# Side-chain variants of a minibinder against ribosomal protein bL25

The target was the large ribosomal subunit protein bL25 from Haemophilus influenzae.

Target sequence: MAFKFNAEVRTAQGKGASRRLRHNGQIPAIVYGGSEEPVSIILNHDELNNAQAHESFYSEVITLVIGGKEVAVKVQAMQRHPFKPKLVHIDFKRA

Starting sequence of the 74-residue minibinder: SLEEEKRQIVQGMRALILQMAREKGDAVSAGDVRRLFRAVDRRNYAEVMAYLNRGQKEVLDQLIDDMEEAKALQ

Predicted complex (target, then binder):
Amino acid sequence: MAFKFNAEVRTAQGKGASRRLRHNGQIPAIVYGGSEEPVSIILNHDELNNAQAHESFYSEVITLVIGGKEVAVKVQAMQRHPFKPKLVHIDFKRA
Amino acid sequence: SLEEEKRQIVQGMRALILQMAREKGDAVSAGDVRRLFRAVDRRNYAEVMAYLNRGQKEVLDQLIDDMEEAKALQ
């Protein structure tokens, strides 16, 4: 299964901004590794939650579309809500 | 119920502290864990944040948000 998600570069940081993202059905993530600087991004929560239910989500290369450019990544870490079926944050490493 | 939700949130915060303590091993004593549990009870979340890595901080921030929402619904 090919995983591809539209992402936005995150411009607002901090507690208030994270709360607003989560209330808007969005999830913060970070992309790092390779030769480029880390980038903070925003994804659609339900899209990622549905995709991560597939075991292959954690083993396959994922395409993120950031600012119109495709970035190949793999999931490095997943931060989950401890008792709700909800994602909190994702670490992606450039493939 | 809202009271049950609040209890689950506190248990989530405690589970997060226990996970952090396991990862840090001998650097975090049982006494430290008890003190951090008390910090949660007193809503001193900054003390807990000081022990957490970036991912753990995001989870605690979510749980704080959940607690504030639960209180707002009372």
């Amino acid at each position: 299964m090919a995983f591809k998600f539209n992402a936005e570069v995150r411009t607002a940081q901090g507690k208030g901004a994270s709360r607003r993202l989560r209330h808007n059905g969005q999830i913060p993530a970070i992309v790092y590794g390779g030769s480029e600087e880390p980038v903070s991004i925003i994804l659609n929560h339900d899209e990622l939650n549905n995709a991560q239910a597939h075991e292959s989500f954690y083993s396959e290369v994922i395409t993120l579309v950031i600012g119109g450019k495709e970035v190949a990544v793999k999931v490095q870490a997943m931060q989950r809500h401890p008792f709700k079926p909800k994602l909190v944050h994702i670490d992606f490493k450039r493939a | 119920s809202l009271e049950e939700e609040k209890r689950q949130i506190v248990q989530g915060m405690r589970a997060l502290i226990l996970q952090m303590a396991r990862e840090k091993g001998d650097a975090v004593s049982a006494g430290d864990v008890r003190r951090l549990f008390r910090a949660v009870d007193r809503r001193n979340y900054a003390e807990v944040m000081a022990y957490l890595n970036r991912g753990q901080k995001e989870v605690l921030d979510q749980l704080i948000d959940d607690m504030e929402e639960a209180k707002a619904l009372q």

All structures and outcomes described here were obtained by computation, and none was measured in an experiment.

1. The first variant carried I64E, in helix 4 of the binder, and scored far above the starting design. The isoleucine had only grazed K15 of the target, whereas the glutamate formed a salt bridge with it. Two contacts disappeared elsewhere: the salt bridge from binder R54 to target D91 and the hydrogen bond from binder Q62 to target R22. Giving the lysine an oppositely charged partner in place of a hydrocarbon apparently outweighed both losses. I64E was carried forward.

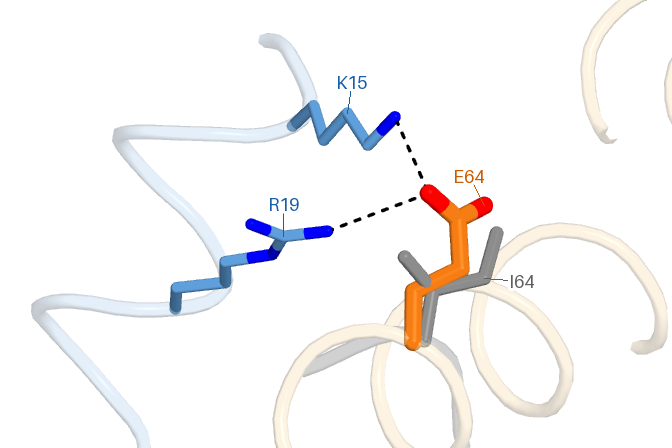
The binder edit I64E beside target K15 and R19, with the old side chain in gray, the new one in orange and the target's residues in blue. Only one of the repeated predictions is pictured each time, with dashes for its possible hydrogen bonds; only those that persist from model to model count as bonds in the text.

2. D66R, also in helix 4, was predicted to be very harmful relative to the best design so far. The aspartate had made a hydrogen bond to target H81 and a salt bridge with target K84. With arginine in its place, the binder could not be positioned reliably on the target, so no new contacts could be assigned. The likely cause was the charge reversal, which would turn an attraction to K84 into a repulsion. The edit was dropped.

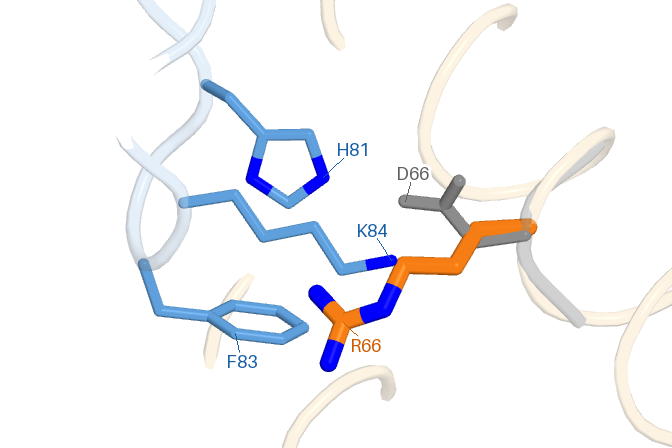
The D66R variant superimposed on the earlier design's pose, with target H81, F83 and K84.

3. The helix 4 edit L63I was strongly disfavored by the calculation. Both leucine and isoleucine rested against target P82, but in the variant binder V59 no longer packed against target Q79, nor binder Q62 against target V88. Isoleucine branches closer to the backbone than leucine does, and this may have altered how the helix sat on the target. Leucine was retained.

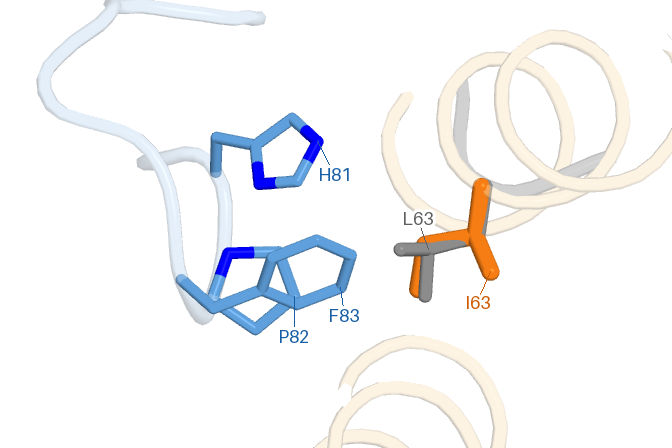
Binder position 63 with the edit L63I, next to target H81, P82 and F83.

4. With D66E, predicted binding was stronger than for the best design so far. The glutamate preserved the hydrogen bond to target H81 and the salt bridge with target K84, and it also packed against H81. Its extra methylene group probably let it lie along the histidine while still presenting a negative charge to the lysine. Elsewhere, binder D61 gained a salt bridge with target K15. The packing of binder V59 on target Q79 and of binder Q62 on target V88 was lost, just as with L63I, so those losses alone were unlikely to explain the preceding result. D66E was kept alongside I64E.

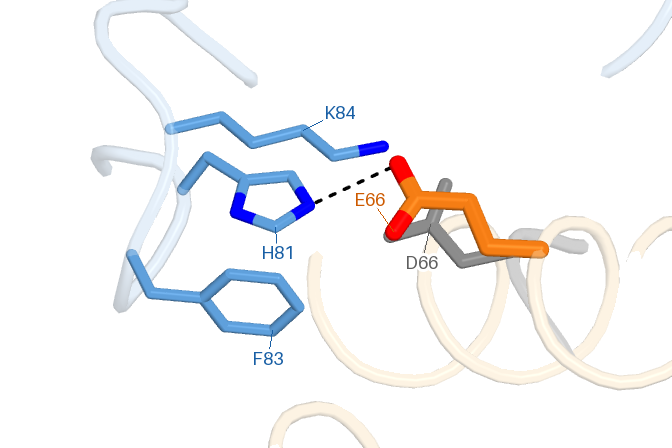
The edit D66E, shown with target residues H81, F83 and K84.

5. The next variant, V59R in helix 4, scored far below the best design so far. Valine had made a hydrophobic contact with target V88. Arginine gave this up for a hydrogen bond to the backbone of target R80, and the salt bridge between binder E5 and target K84 also disappeared. A long, charged side chain seemed a poor substitute for a compact nonpolar one here, even though it found a polar partner. The edit was not kept.

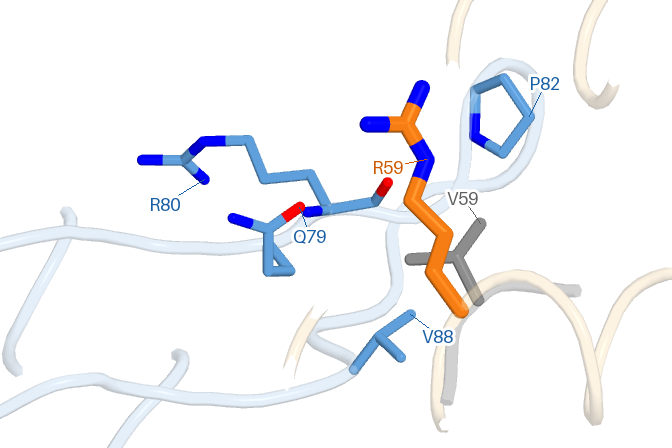
V59R on the binder, among target Q79, R80, P82 and V88.

6. N44D, in a loop of the binder, was predicted to be neutral. Neither the asparagine nor the aspartate made a persistent contact with the target, which suggested that added negative charge was of little use without a partner nearby. The best design so far remained unchanged, with asparagine at this position.

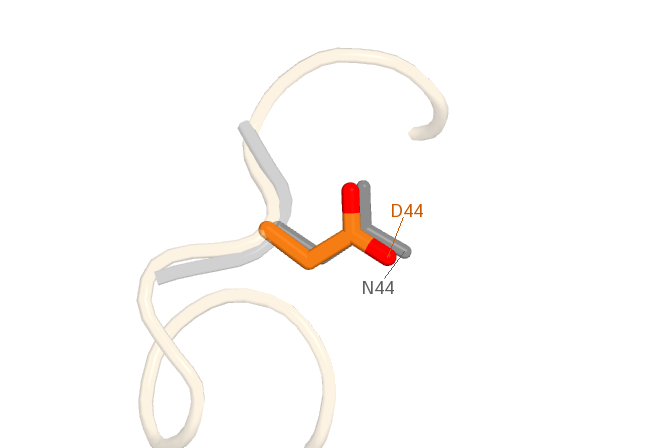
The binder edit N44D, with no target residue near enough to be drawn.

7. Shortening an acidic side chain in helix 4 through E58D made predicted binding much weaker. The glutamate had formed a salt bridge with target R10 and a hydrogen bond to target S18, while packing against target P28 and H89. Aspartate only brushed the target at S18, R22, P28, V88 and H89, and binder R54 lost its packing against target I30. Because the charge was unchanged, the shorter reach was the most plausible explanation. E58 stayed in place.

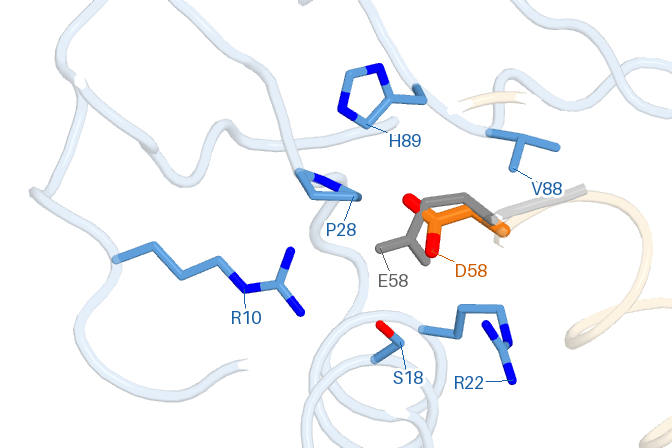
The edit E58D, surrounded by target R10, S18, R22, P28, V88 and H89.

8. The calculation strongly disfavored G55H, another edit in helix 4. The glycine had lain close to target Q79 and H89 while making little contact with them, and the histidine variant yielded no trustworthy model of the complex. The helix may pass too near the target at this point to accommodate a ring, although one substitution could not establish that. Glycine was retained.

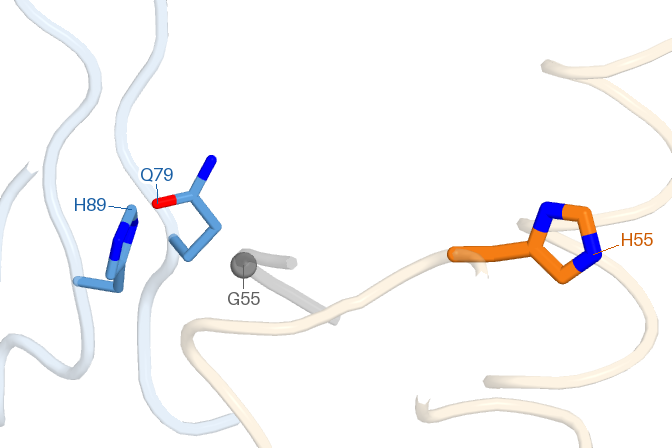
The G55H variant overlaid on the earlier design's pose, near target Q79 and H89.

9. R54F, at the adjacent position of the same helix, scored below the best design so far. Arginine had packed against both I30 and H89 of the target, whereas phenylalanine kept only the contact with H89. The salt bridge from binder D61 to target K15 was lost as well. A long, flexible side chain could perhaps span the two strand residues in a way that a rigid ring could not. The variant was set aside.

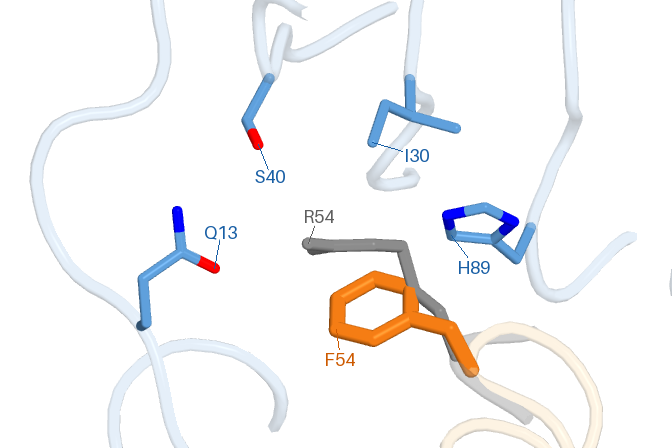
The binder edit R54F with target Q13, I30, S40 and H89.

10. Removing a helix 4 side chain with D65G was predicted to be highly deleterious. The aspartate had packed against target R19 and formed a salt bridge with target R22, while glycine was left with only a marginal contact to R19. Binder Q62 gained a hydrogen bond to target R22 and packing against target V88. However, binder R54 came away from target H89, and binder E58 lost both its salt bridge with target R10 and its packing against target P28. The missing charge pair and glycine's low helix propensity may both have contributed, and the edit was discarded.

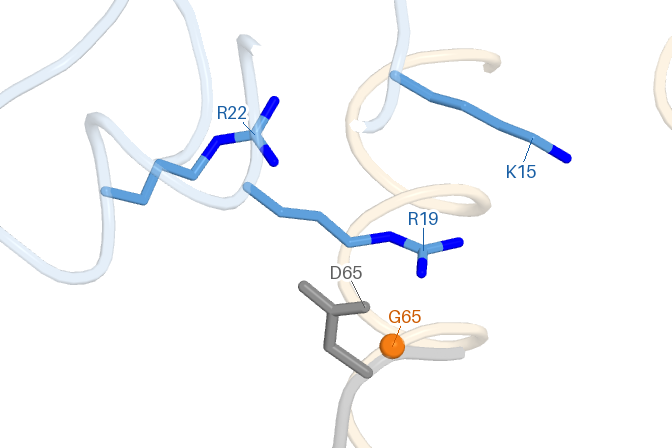
D65G on the binder, opposite target K15, R19 and R22.

11. The variant bearing E58I scored far below the best design so far. Where the glutamate had engaged target R10, S18, P28 and H89, isoleucine left the binder without a dependable placement. A branched hydrocarbon can neither pair with an arginine nor accept a hydrogen bond from a serine, which probably made it unsuitable for this partly polar site. The glutamate was kept.

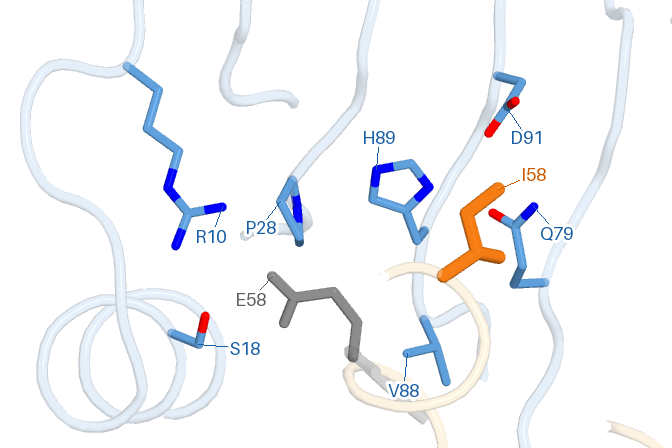
The E58I variant placed on the earlier design's pose, with target R10, S18, P28, Q79, V88, H89 and D91.

12. L63I, now applied to a design containing E66, was again predicted to be very harmful. As before, either side chain packed against target P82. The accompanying losses differed, however: binder D61 gave up its salt bridge with target K15, and binder D65 its packing against target R19. The repeated outcome pointed to a preference for the shape or helix propensity of leucine, but the contacts offered no consistent explanation. L63 remained.

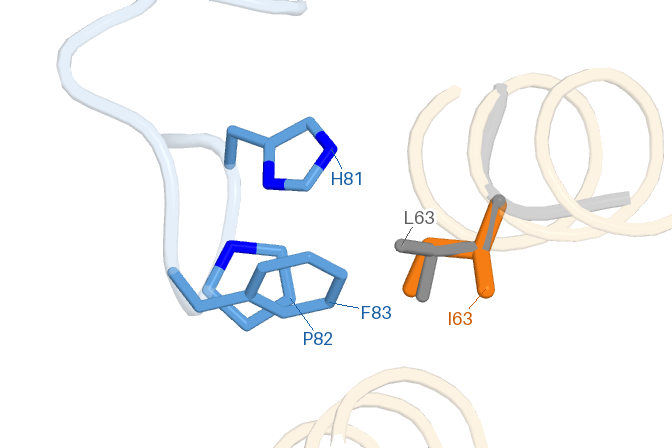
The edit L63I alongside target H81, P82 and F83.

13. Introducing an aromatic ring with E58Y gave much weaker predicted binding. No reliable arrangement of the complex emerged to compare with the glutamate's contacts to target R10, S18, P28 and H89. Tyrosine can form hydrogen bonds, but it is bulky and uncharged, and it presumably could neither fit the same space nor replace the salt bridge with R10. The edit was not carried forward.

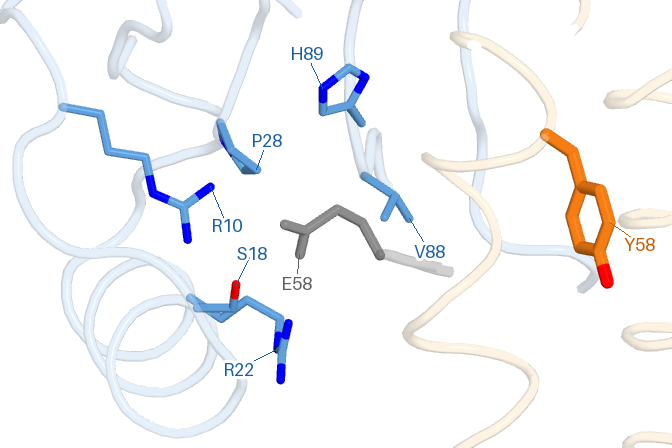
The E58Y variant superimposed on the earlier design's pose, among target R10, S18, R22, P28, V88 and H89.

14. E58Q was disfavored by the calculation, though less severely than the earlier edits at this position. Glutamine still packed against target H89, but it lost the salt bridge with target R10, the hydrogen bond to S18 and the packing against P28. Binder R54 also lost contact with target H89. Since glutamine is nearly the same size as glutamate, the comparison suggested that the negative charge mattered in addition to the length. The best design so far kept E58.

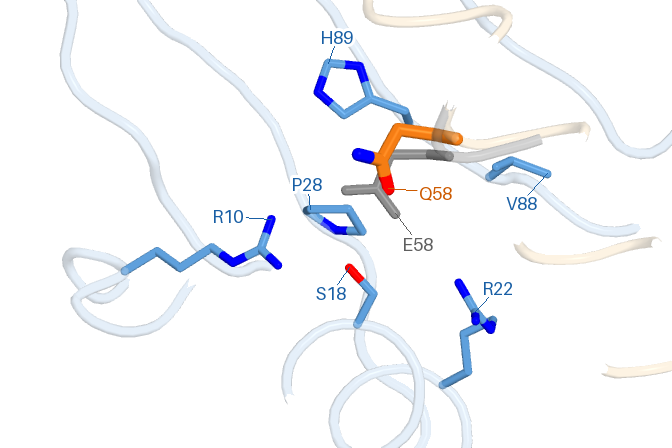
The binder edit E58Q with target R10, S18, R22, P28, V88 and H89.

15. D61Y, in helix 4, was predicted to be beneficial. The aspartate had packed against target K15 and formed salt bridges with target K15 and R22. Tyrosine gave up both salt bridges and lay against target G14 and K15. Meanwhile, binder E64 gained packing against target K15, and binder E68 gained a salt bridge with it. The ring probably covered the surface around the glycine and the aliphatic part of the lysine, while neighboring acidic residues of the binder satisfied the positive charges. D61Y joined I64E and D66E in the best design so far.

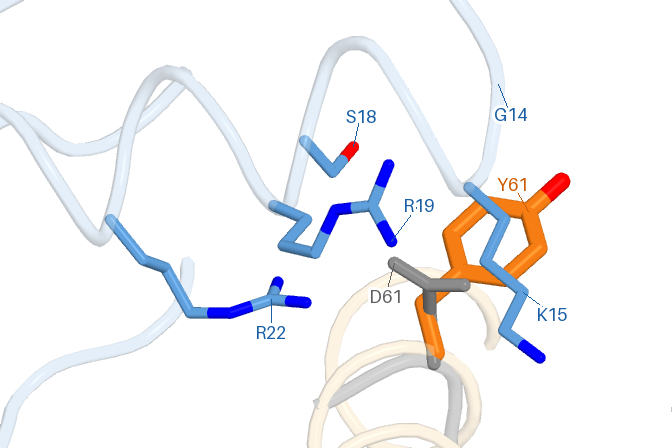
D61Y on the binder, beside target G14, K15, S18, R19 and R22.

16. E58D, this time in the presence of Y61, scored below the best design so far, with a smaller penalty than in the seventh variant. The aspartate maintained the hydrogen bond to target S18 and the packing against target H89, but it lacked the glutamate's salt bridge with target R10 and its contact with P28. New hydrogen bonds appeared from binder Q19 to target Q79 and from binder R54 to target S40. The retained and added contacts may have softened the loss, yet the shorter acid again seemed unable to reach R10. The edit was dropped.

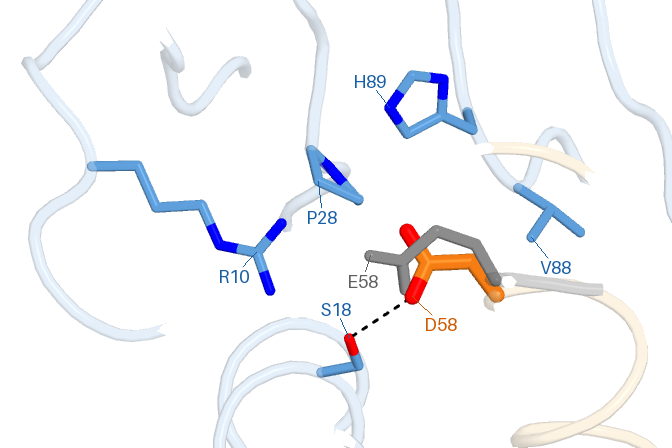
The edit E58D, shown with target R10, S18, P28, V88 and H89.

The best design overall was the fifteenth variant, which combined D61Y, I64E and D66E. It scored far above the starting design, and its interface was predicted with confidence.

Final sequence: SLEEEKRQIVQGMRALILQMAREKGDAVSAGDVRRLFRAVDRRNYAEVMAYLNRGQKEVLYQLEDEMEEAKALQ

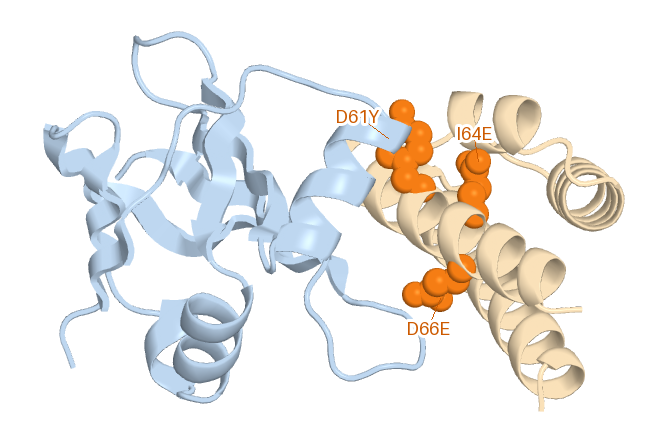
The whole final complex, with the target in pale blue, the binder in pale orange and the side chains that differ from the starting design as orange spheres.

Taken together, the predictions favored a binder that presented acidic side chains from helix 4 to the basic residues of bL25. At binder position 58, glutamate was preferred to every alternative tried, apparently because it had both the charge and the reach to pair with target R10 while contacting S18, P28 and H89. Binder E64, D65 and E68 all formed salt bridges with target K15 in the final model, and D65 also engaged target R19 and R22. At binder position 66, facing target H81 and K84, glutamate was favored over aspartate. An acid was not preferred everywhere, since at position 61 a tyrosine lying against target G14 and K15 scored above a salt-bridging aspartate.

Around these charges, the calculation favored keeping the packing residues: binder R54 against target I30 and H89, binder V59 against target V88, and binder L63 against target P82. Binder Q8 and I9 in helix 1 rested against target F83, and binder Q62 against target R22 and H81, although no edit tested their importance. The changes to avoid in the binder, according to the predictions, were arginine at 59 or 66, phenylalanine at 54, a bulky histidine in place of G55, isoleucine at 63, glycine at 65, and a shorter or uncharged side chain at 58.